The starting design is an antibody Fv, a paired heavy-chain and light-chain variable domain, modelled against a mostly helical patch of 11730_t:CDS:1, a protein from Gigasporaceae. The target sequence may represent just one domain.

Target: MRRPLDPVWEHFATTALKSPGHFSAVCKYCNTQFSHGRPNELEVHLAKECEGESIDDEIRSKYFEIAVQRQLSKEKTSSKN

Starting design: VH: QVQLVQSGAEVKKPGSSVKVSCKASGGTLSLSVISWVRQAPGQGLEWMGWIFTSSGSTNYAQKFQGRVIITADESSNTAYMELNSLKSEDTAVYYCAKNYRDEGRKKAKGYTIALGIWGQGTMVTVSS VL: DIVLTQTPLSLPVSLGDQASISCRSSQSLLDSSGIAELHWYLQKPGQSPKLLIYKTSNRFSGVPDRFSGSGSGTDFTLKISRVEAEDLGVYFCSQASLGTPTTFGAGTKLELK

Predicted complex (target, then binder):
Amino acid sequence: MRRPLDPVWEHFATTALKSPGHFSAVCKYCNTQFSHGRPNELEVHLAKECEGESIDDEIRSKYFEIAVQRQLSKEKTSSKN
Amino acid sequence: QVQLVQSGAEVKKPGSSVKVSCKASGGTLSLSVISWVRQAPGQGLEWMGWIFTSSGSTNYAQKFQGRVIITADESSNTAYMELNSLKSEDTAVYYCAKNYRDEGRKKAKGYTIALGIWGQGTMVTVSS
Amino acid sequence: DIVLTQTPLSLPVSLGDQASISCRSSQSLLDSSGIAELHWYLQKPGQSPKLLIYKTSNRFSGVPDRFSGSGSGTDFTLKISRVEAEDLGVYFCSQASLGTPTTFGAGTKLELK
């Protein structure tokens, strides 16, 4: 992978897009396709949407917590301005 | 299926503290969100906070910030809620509850922070 | 904090009636994938609350199909197609949206006329 080390990408098969640093993604567990993969969308997918039988509770729980923490961070920034 | 068994009823004096335990049996607290919810007599449900058991991260309702401590001990499979500086208004039934997970089924829509399993409740009475 | 307003607060019914309970949120509950963490609980007298419906419309295990949930964004409804005696009690809606504290509606008491 030639992109930043966001852990969520390890769960997706990626293809570089024309725009540098942009990737399409296919979920390794359920084959859902993302034409422009964004880490927050991929995290929510693993946590709440993925219907793949091979995804385990550890992965769901990890990305569920990550998604919650990302949103809490966003809310605190918004409320302090 | 997982069951949550809470410690017994307590009678406390104002200004003291209470620590309620919530032990899982028939399953594990690992990889869970455990919430604490209270209900004063004749009243509705009031969320106090939660803990992500694997990381220990907590989030508390503003009303309880500074008075509540939620912890989890994975080795004993037990979560705890401690409420300090008790007042008569803290008289309530205190519930622990675990988030729902659709473990090993095709119904993957099930991973949520909805409270799928509730403890039996612990009555805490605060009186002089 | 997100405020949930339940109506009615008391719902007298006869057995066999259809019942409808509303929960309105002070802000949209939709996440980035279009899912709302809006949940419904029933508390029977002397019991702990029990989950009925999660994520707006999904029936929890063992919940009869006479219960259905619907809604989007800010307006949510729980319907009971034919009320039975075992359905009596207090219904709470709850939201657990990412990034906000969990909150509950004030409850709706479903009771016999």

Residues are numbered sequentially along each chain, not by an antibody scheme. Every structure and binding outcome here comes from computation, with nothing measured in the laboratory.

Heavy-chain Phe52, Tyr111 and Ile113 and light-chain Leu98 gather around the target's Phe64. Heavy-chain Ser55 and Ser57 hydrogen-bond to target Glu65, and heavy-chain Arg101 forms a salt bridge with target Asp57. On the neighbouring helix, target Lys48 pairs with light-chain Asp31 and Glu37, while target Glu49 hydrogen-bonds to light-chain Ser33.

Each round makes one swap in the running best, which begins as this design. A swap is carried forward only if it is predicted to improve binding.

## Round 1: light-chain 35

What comes of swapping light-chain isoleucine 35 to proline? This CDR-L1 residue only grazes the target's Lys48 and Glu49.

Predicted binding is about the same, so the swap is dropped. Proline makes no consistent contact with the target, which suggests that the isoleucine contributes little.

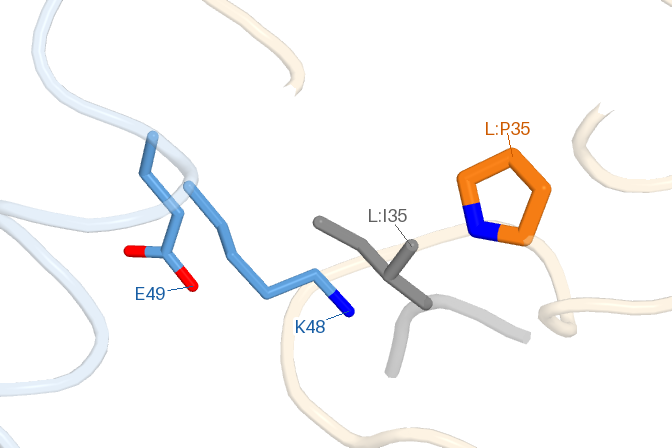
Light-chain isoleucine 35 to proline near target Lys48 and Glu49, with the old side chain gray, the new one orange and target residues blue. Throughout, dashed lines are the polar contacts of just the one model drawn; a bond that most other predictions lack is treated as absent in the text.

## Round 2: heavy-chain 113

How does heavy-chain isoleucine 113 to asparagine fare? The isoleucine, in CDR-H3, rests against target Phe64.

Predicted affinity hardly moves, and isoleucine stays. Asparagine still lies against Phe64, and heavy-chain Trp50 gains contact with target Val68. A polar side chain of similar size seems able to fill the same space.

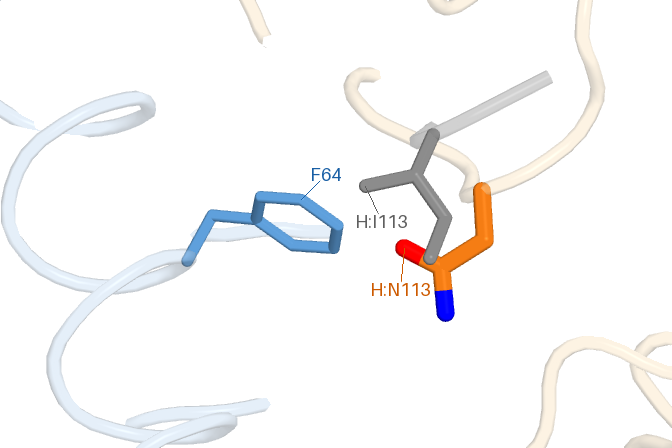
Heavy-chain isoleucine 113 to asparagine, with target Phe64.

## Round 3: heavy-chain 52

What follows from heavy-chain phenylalanine 52 to glutamate? The CDR-H2 ring lies across the target's Phe64, Glu65 and Val68.

The variant is predicted to bind worse and is set aside. It has no reliable modelled placement, so its contacts cannot be read. Plausibly, a carboxylate is a poor neighbour both for the hydrophobic Phe64 and Val68 and for the negative Glu65.

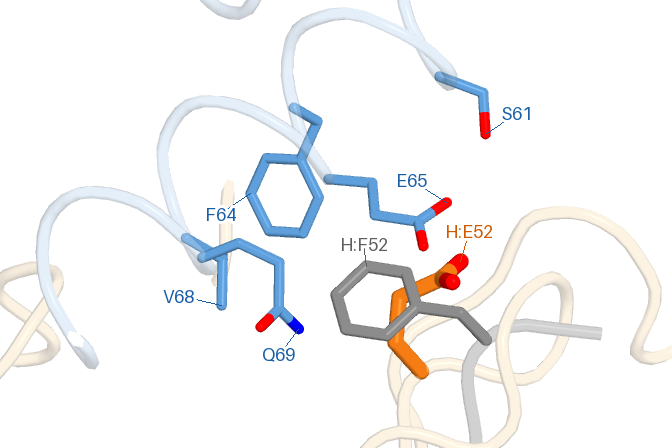
Heavy-chain phenylalanine 52 to glutamate, with target Ser61, Phe64, Glu65, Val68 and Gln69.

## Round 4: heavy-chain 57

What does heavy-chain serine 57 to alanine do? The serine's hydroxyl, in CDR-H2, can donate a hydrogen bond, and its partner here is target Glu65.

Predicted binding is essentially unchanged, and serine remains. Alanine loses the bond and only brushes the target's Glu65 and Gln69. The bond may be worth little because water can replace it and heavy-chain Ser55 also serves Glu65.

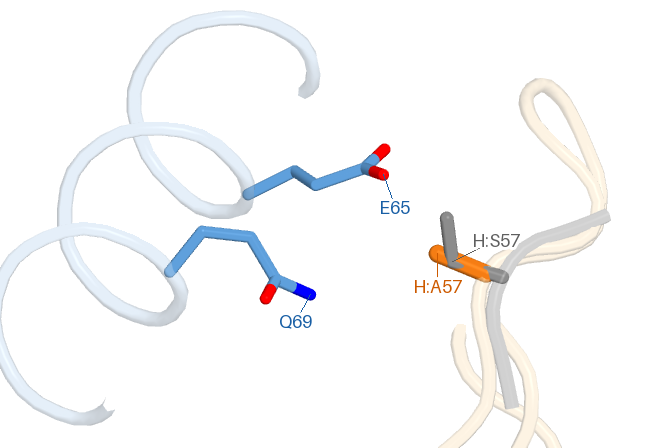
Heavy-chain serine 57 to alanine, with target Glu65 and Gln69.

## Round 5: heavy-chain 57

And heavy-chain serine 57 to asparagine? The starting point is again the serine bonded to target Glu65.

This design is predicted to bind about as well, so the running best stands. Asparagine makes its own hydrogen bond to Glu65. Since keeping and removing the bond give similar results, the position looks permissive.

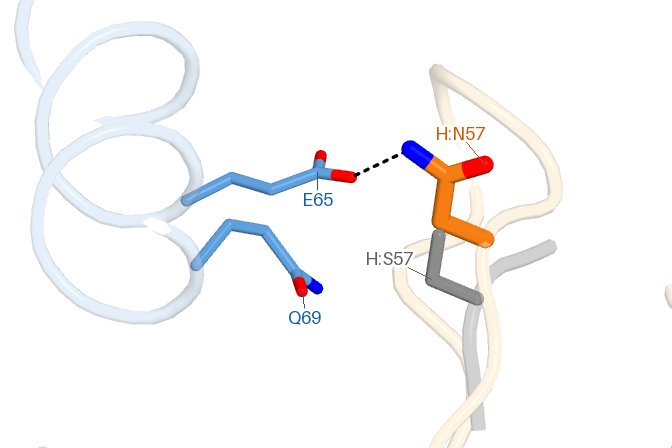
Heavy-chain serine 57 to asparagine, with target Glu65 and Gln69.

## Round 6: heavy-chain 106

What is the effect of heavy-chain lysine 106 to histidine? The CDR-H3 lysine makes only glancing contact with target Glu53.

Predicted affinity stays level, and lysine is retained. Histidine finds no lasting partner on the target. Opposite charges that scarcely meet probably offer little to lose.

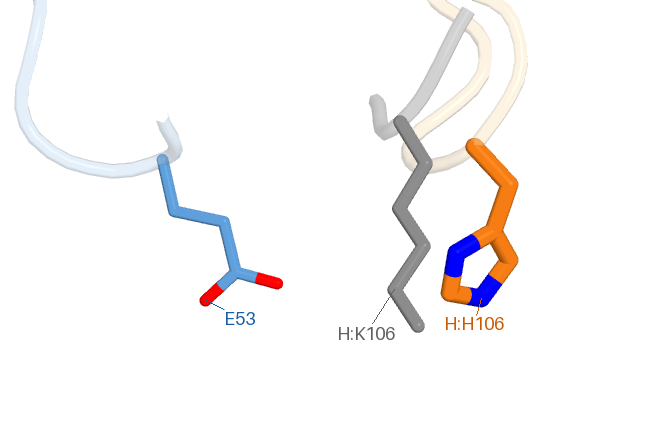
Heavy-chain lysine 106 to histidine, with target Glu53.

## Round 7: light-chain 32

How does the design respond to light-chain serine 32 to arginine? This small CDR-L1 residue just skims target Val44.

Predicted binding is stronger, and the variant becomes the running best. Arginine reaches target Glu41 and lies against it. No salt bridge appears in this model, but added reach and a positive charge near an acidic residue are likely reasons for the gain.

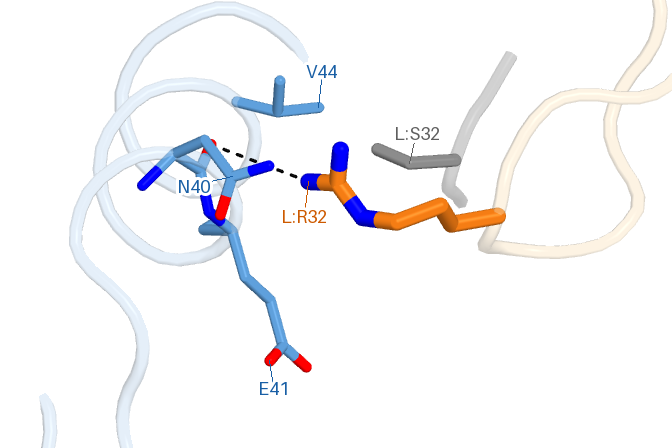
Light-chain serine 32 to arginine, with target Asn40, Glu41 and Val44.

## Round 8: heavy-chain 113

What happens with heavy-chain isoleucine 113 to tryptophan? The isoleucine's partner is still target Phe64.

There is no clear change in predicted affinity, so the swap is not kept. The larger ring spans the target's Phe64 and Val68, while heavy-chain Val33 meets Phe64 and heavy-chain Trp50 meets target Leu72. Heavy-chain Glu103 is no longer close to the like-charged target Asp57, but light-chain Asp31 loses its salt bridge to target Lys48. These gains and losses may cancel.

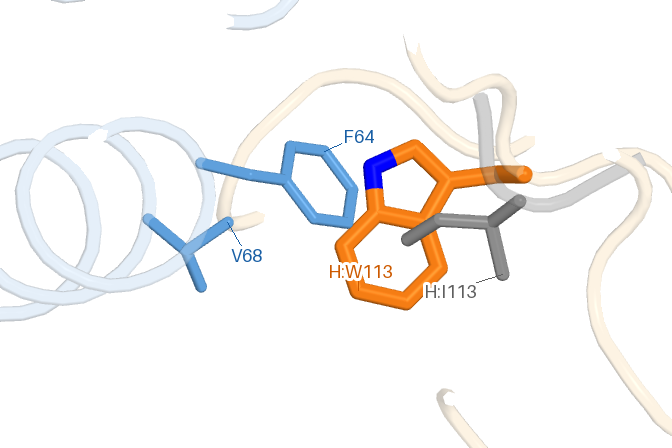
Heavy-chain isoleucine 113 to tryptophan, with target Phe64 and Val68.

## Round 9: heavy-chain 111

Where does heavy-chain tyrosine 111 to valine lead? This CDR-H3 tyrosine lies against the target's Arg60, Ser61 and Phe64, and its backbone hydrogen-bonds to the backbone of target Ala47.

Predicted binding is much as before, and tyrosine stays. Valine preserves the backbone bond and the contacts with Arg60 and Phe64. It lets go of Ser61, which gains a hydrogen bond from heavy-chain Arg101. A smaller hydrophobic side chain apparently suffices.

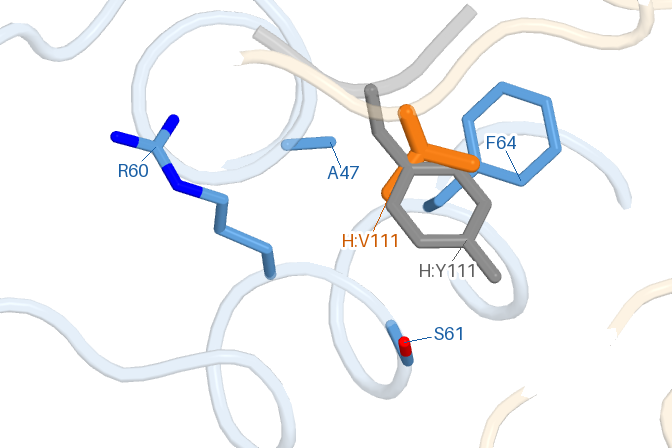
Heavy-chain tyrosine 111 to valine, with target Ala47, Arg60, Ser61 and Phe64.

## Round 10: heavy-chain 110

What results from heavy-chain glycine 110 to leucine? With no side chain, this CDR-H3 residue has only faint contact with the target's Ala47, Lys48 and Arg60.

The variant is predicted to bind more tightly and takes over as the running best. Leucine settles against the target's Lys48 and Glu49, whose carbon stems can support nonpolar packing. The backbone of heavy-chain Arg105 now hydrogen-bonds to target Glu51, and heavy-chain Val33 touches target Phe64. Heavy-chain Glu103 leaves target Asp57, although heavy-chain Arg101 comes near the like-charged target Arg60. Leucine probably fills a gap and may also steady the loop.

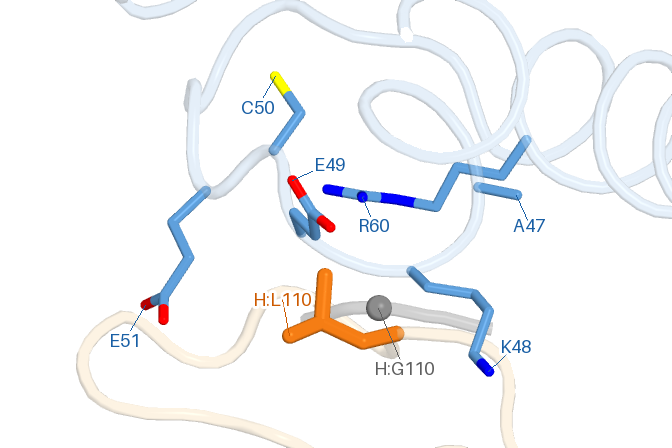
Heavy-chain glycine 110 to leucine, with target Ala47, Lys48, Glu49, Cys50, Glu51 and Arg60.

## Round 11: heavy-chain 110

What about heavy-chain leucine 110 to phenylalanine? The leucine sits against the target's Lys48 and Glu49.

Predicted affinity is much lower, so leucine is kept. Phenylalanine touches the same residues, but heavy-chain Arg105 loses its backbone bond to target Glu51, heavy-chain Val33 leaves target Phe64, and heavy-chain Arg101 moves away from target Arg60. The rigid ring may be the wrong shape for this spot, displacing the loop around it.

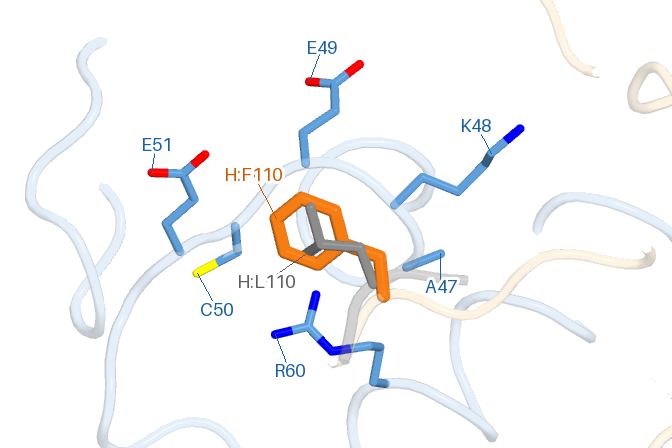
Heavy-chain leucine 110 to phenylalanine, with target Ala47, Lys48, Glu49, Cys50, Glu51 and Arg60.

## Round 12: light-chain 32

How does light-chain arginine 32 to asparagine turn out? In the current model, arginine lies against target Glu41 and forms a salt bridge with target Glu49.

The variant is predicted to bind far more weakly and is discarded. Asparagine holds no steady contact with the target. Light-chain Leu98 picks up target Lys48, but the heavy-chain contacts lost in round 11 disappear here too. Short and neutral like the original serine, asparagine presumably lacks the reach and charge to engage these glutamates.

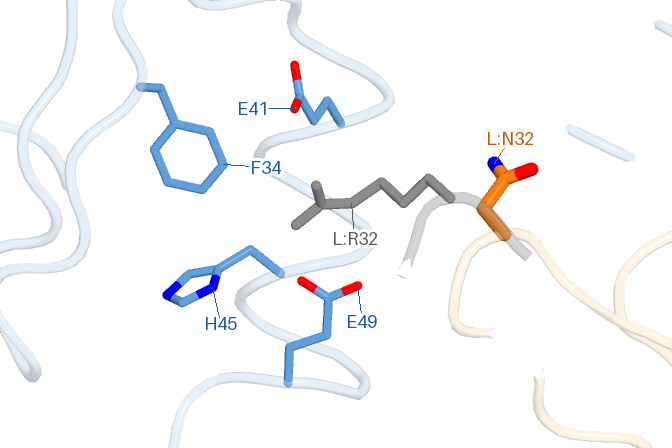
Light-chain arginine 32 to asparagine, with target Phe34, Glu41, His45 and Glu49.

## Round 13: heavy-chain 113

What does heavy-chain isoleucine 113 to tryptophan do now that heavy-chain Leu110 is present? The isoleucine again contacts target Phe64.

This time the swap is predicted to improve binding, giving a new running best. Tryptophan covers the target's Phe64 and Val68, and heavy-chain Trp50 reaches target Leu72, while heavy-chain Val33 gives up Phe64. The ring's contacts match those in round 8, but no salt bridge is lost. Leu110, the only sequence difference between the two rounds, may position the loop so that the broader hydrophobic coverage pays off.

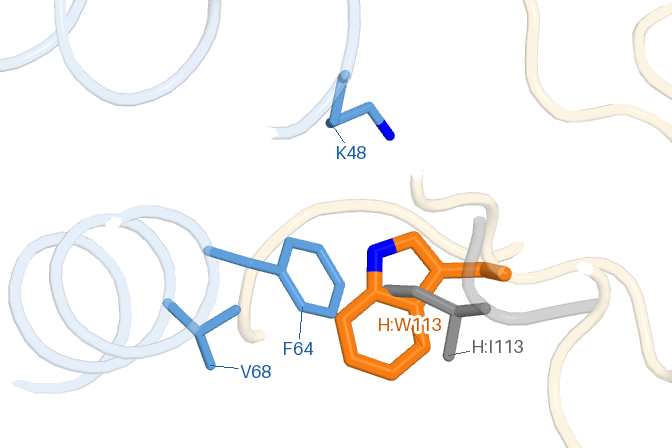
Heavy-chain isoleucine 113 to tryptophan, with target Lys48, Phe64 and Val68.

## Round 14: heavy-chain 57

How does heavy-chain serine 57 to asparagine behave in this setting? By now the serine only lightly touches the target's Glu65 and Gln69.

Predicted binding holds steady, and the swap is left out. Asparagine restores a hydrogen bond to Glu65, while light-chain Leu98 loses contact with target Phe64. As before, a bond from this position seems to add little.

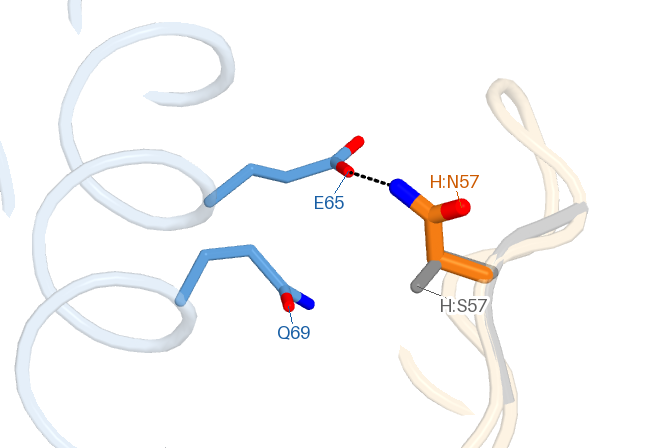
Heavy-chain serine 57 to asparagine, with target Glu65 and Gln69.

## Round 15: heavy-chain 111

What comes of heavy-chain tyrosine 111 to aspartate? Tyrosine keeps its backbone bond to target Ala47 and its packing with the target's Arg60, Ser61 and Phe64, and now also hydrogen-bonds to Ser61.

The swap is predicted to impair binding, so tyrosine remains. Aspartate retains only Phe64, and the backbones of heavy-chain Arg105 and Lys106 lose their bonds to target Glu51. New contacts, from heavy-chain Lys109 to target Arg60 and from light-chain Arg32 to the target's Val44 and Glu41 backbone, evidently do not compensate. Valine was tolerated earlier, so the likely problem is a charge in a nonpolar setting more than the missing ring.

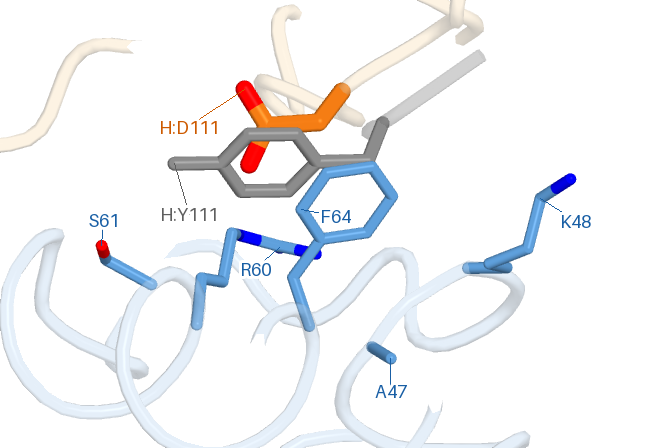
Heavy-chain tyrosine 111 to aspartate, with target Ala47, Lys48, Arg60, Ser61 and Phe64.

## Round 16: heavy-chain 52

What is the effect of heavy-chain phenylalanine 52 to methionine? The ring still covers the target's Phe64, Glu65 and Val68.

Predicted affinity is similar, and phenylalanine stays. Methionine touches the same residues, while heavy-chain Val33 gains contact with Phe64 and light-chain Leu98 loses it. Taken with the glutamate result, this suggests that hydrophobic bulk matters more here than aromaticity.

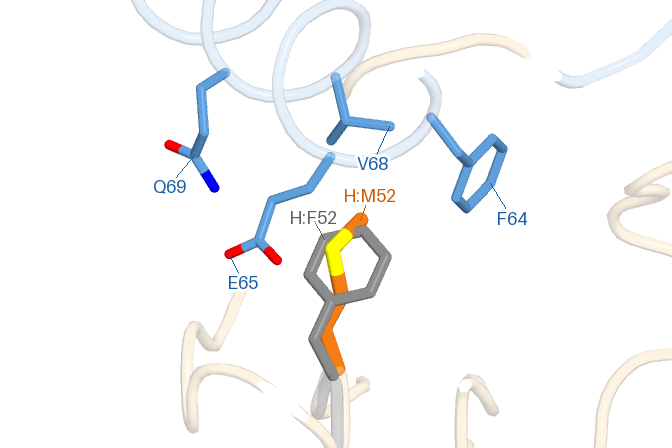
Heavy-chain phenylalanine 52 to methionine, with target Phe64, Glu65, Val68 and Gln69.

## Round 17: light-chain 32

What follows from light-chain arginine 32 to lysine? In this model the arginine rests against target Glu41.

The two are predicted to bind about equally, so arginine is retained. Lysine also reaches Glu41, though it comes close to the positive target Arg38. Light-chain Thr100 gains target Leu72, and light-chain Leu98 loses target Phe64. Length and positive charge, which serine and asparagine lack, appear to be the useful shared features.

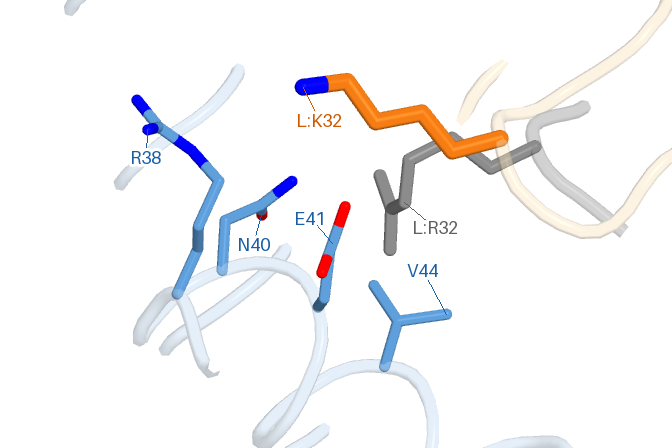
Light-chain arginine 32 to lysine, with target Arg38, Asn40, Glu41 and Val44.

## The resulting design

The best design overall comes from round 13. It carries light-chain serine 32 to arginine, heavy-chain glycine 110 to leucine and heavy-chain isoleucine 113 to tryptophan. Its predicted binding is far stronger than that of the starting design, and its interface is modelled with confidence.

Final design: VH: QVQLVQSGAEVKKPGSSVKVSCKASGGTLSLSVISWVRQAPGQGLEWMGWIFTSSGSTNYAQKFQGRVIITADESSNTAYMELNSLKSEDTAVYYCAKNYRDEGRKKAKLYTWALGIWGQGTMVTVSS VL: DIVLTQTPLSLPVSLGDQASISCRSSQSLLDRSGIAELHWYLQKPGQSPKLLIYKTSNRFSGVPDRFSGSGSGTDFTLKISRVEAEDLGVYFCSQASLGTPTTFGAGTKLELK

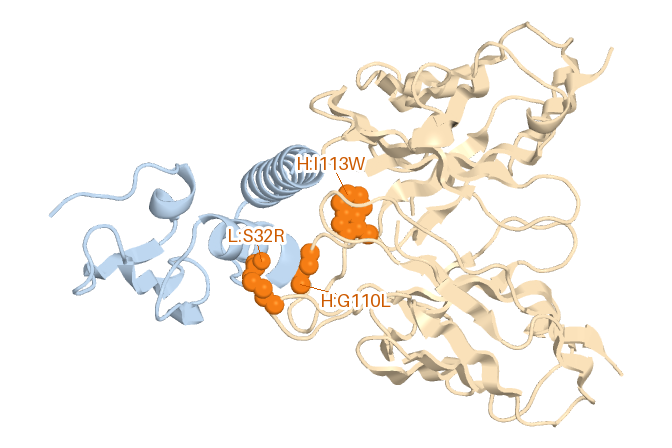
The whole final complex, with the target pale blue, the binder pale orange and the side chains that differ from the start as orange spheres.

## What this target wants

The predictions favor broad hydrophobic coverage of the target's Phe64 and Val68. Heavy-chain 52 suits phenylalanine or methionine, heavy-chain 111 suits tyrosine or valine with its backbone bonded to target Ala47, and heavy-chain 113 does best with tryptophan once heavy-chain Leu110 is in place. Heavy-chain Trp50 and light-chain Leu98 extend this coverage toward the target's Leu72 and Gln71, though neither was varied.

On the neighbouring helix, the predictions favor leucine at heavy-chain 110, against the target's Lys48 and Glu49, and a long positive side chain at light-chain 32, reaching target Glu41. Heavy-chain 57 and 106 and light-chain 35 appear indifferent to the swaps tried.

The predictions argue against acidic residues at heavy-chain 52 and 111, phenylalanine at heavy-chain 110, and a short neutral residue at light-chain 32.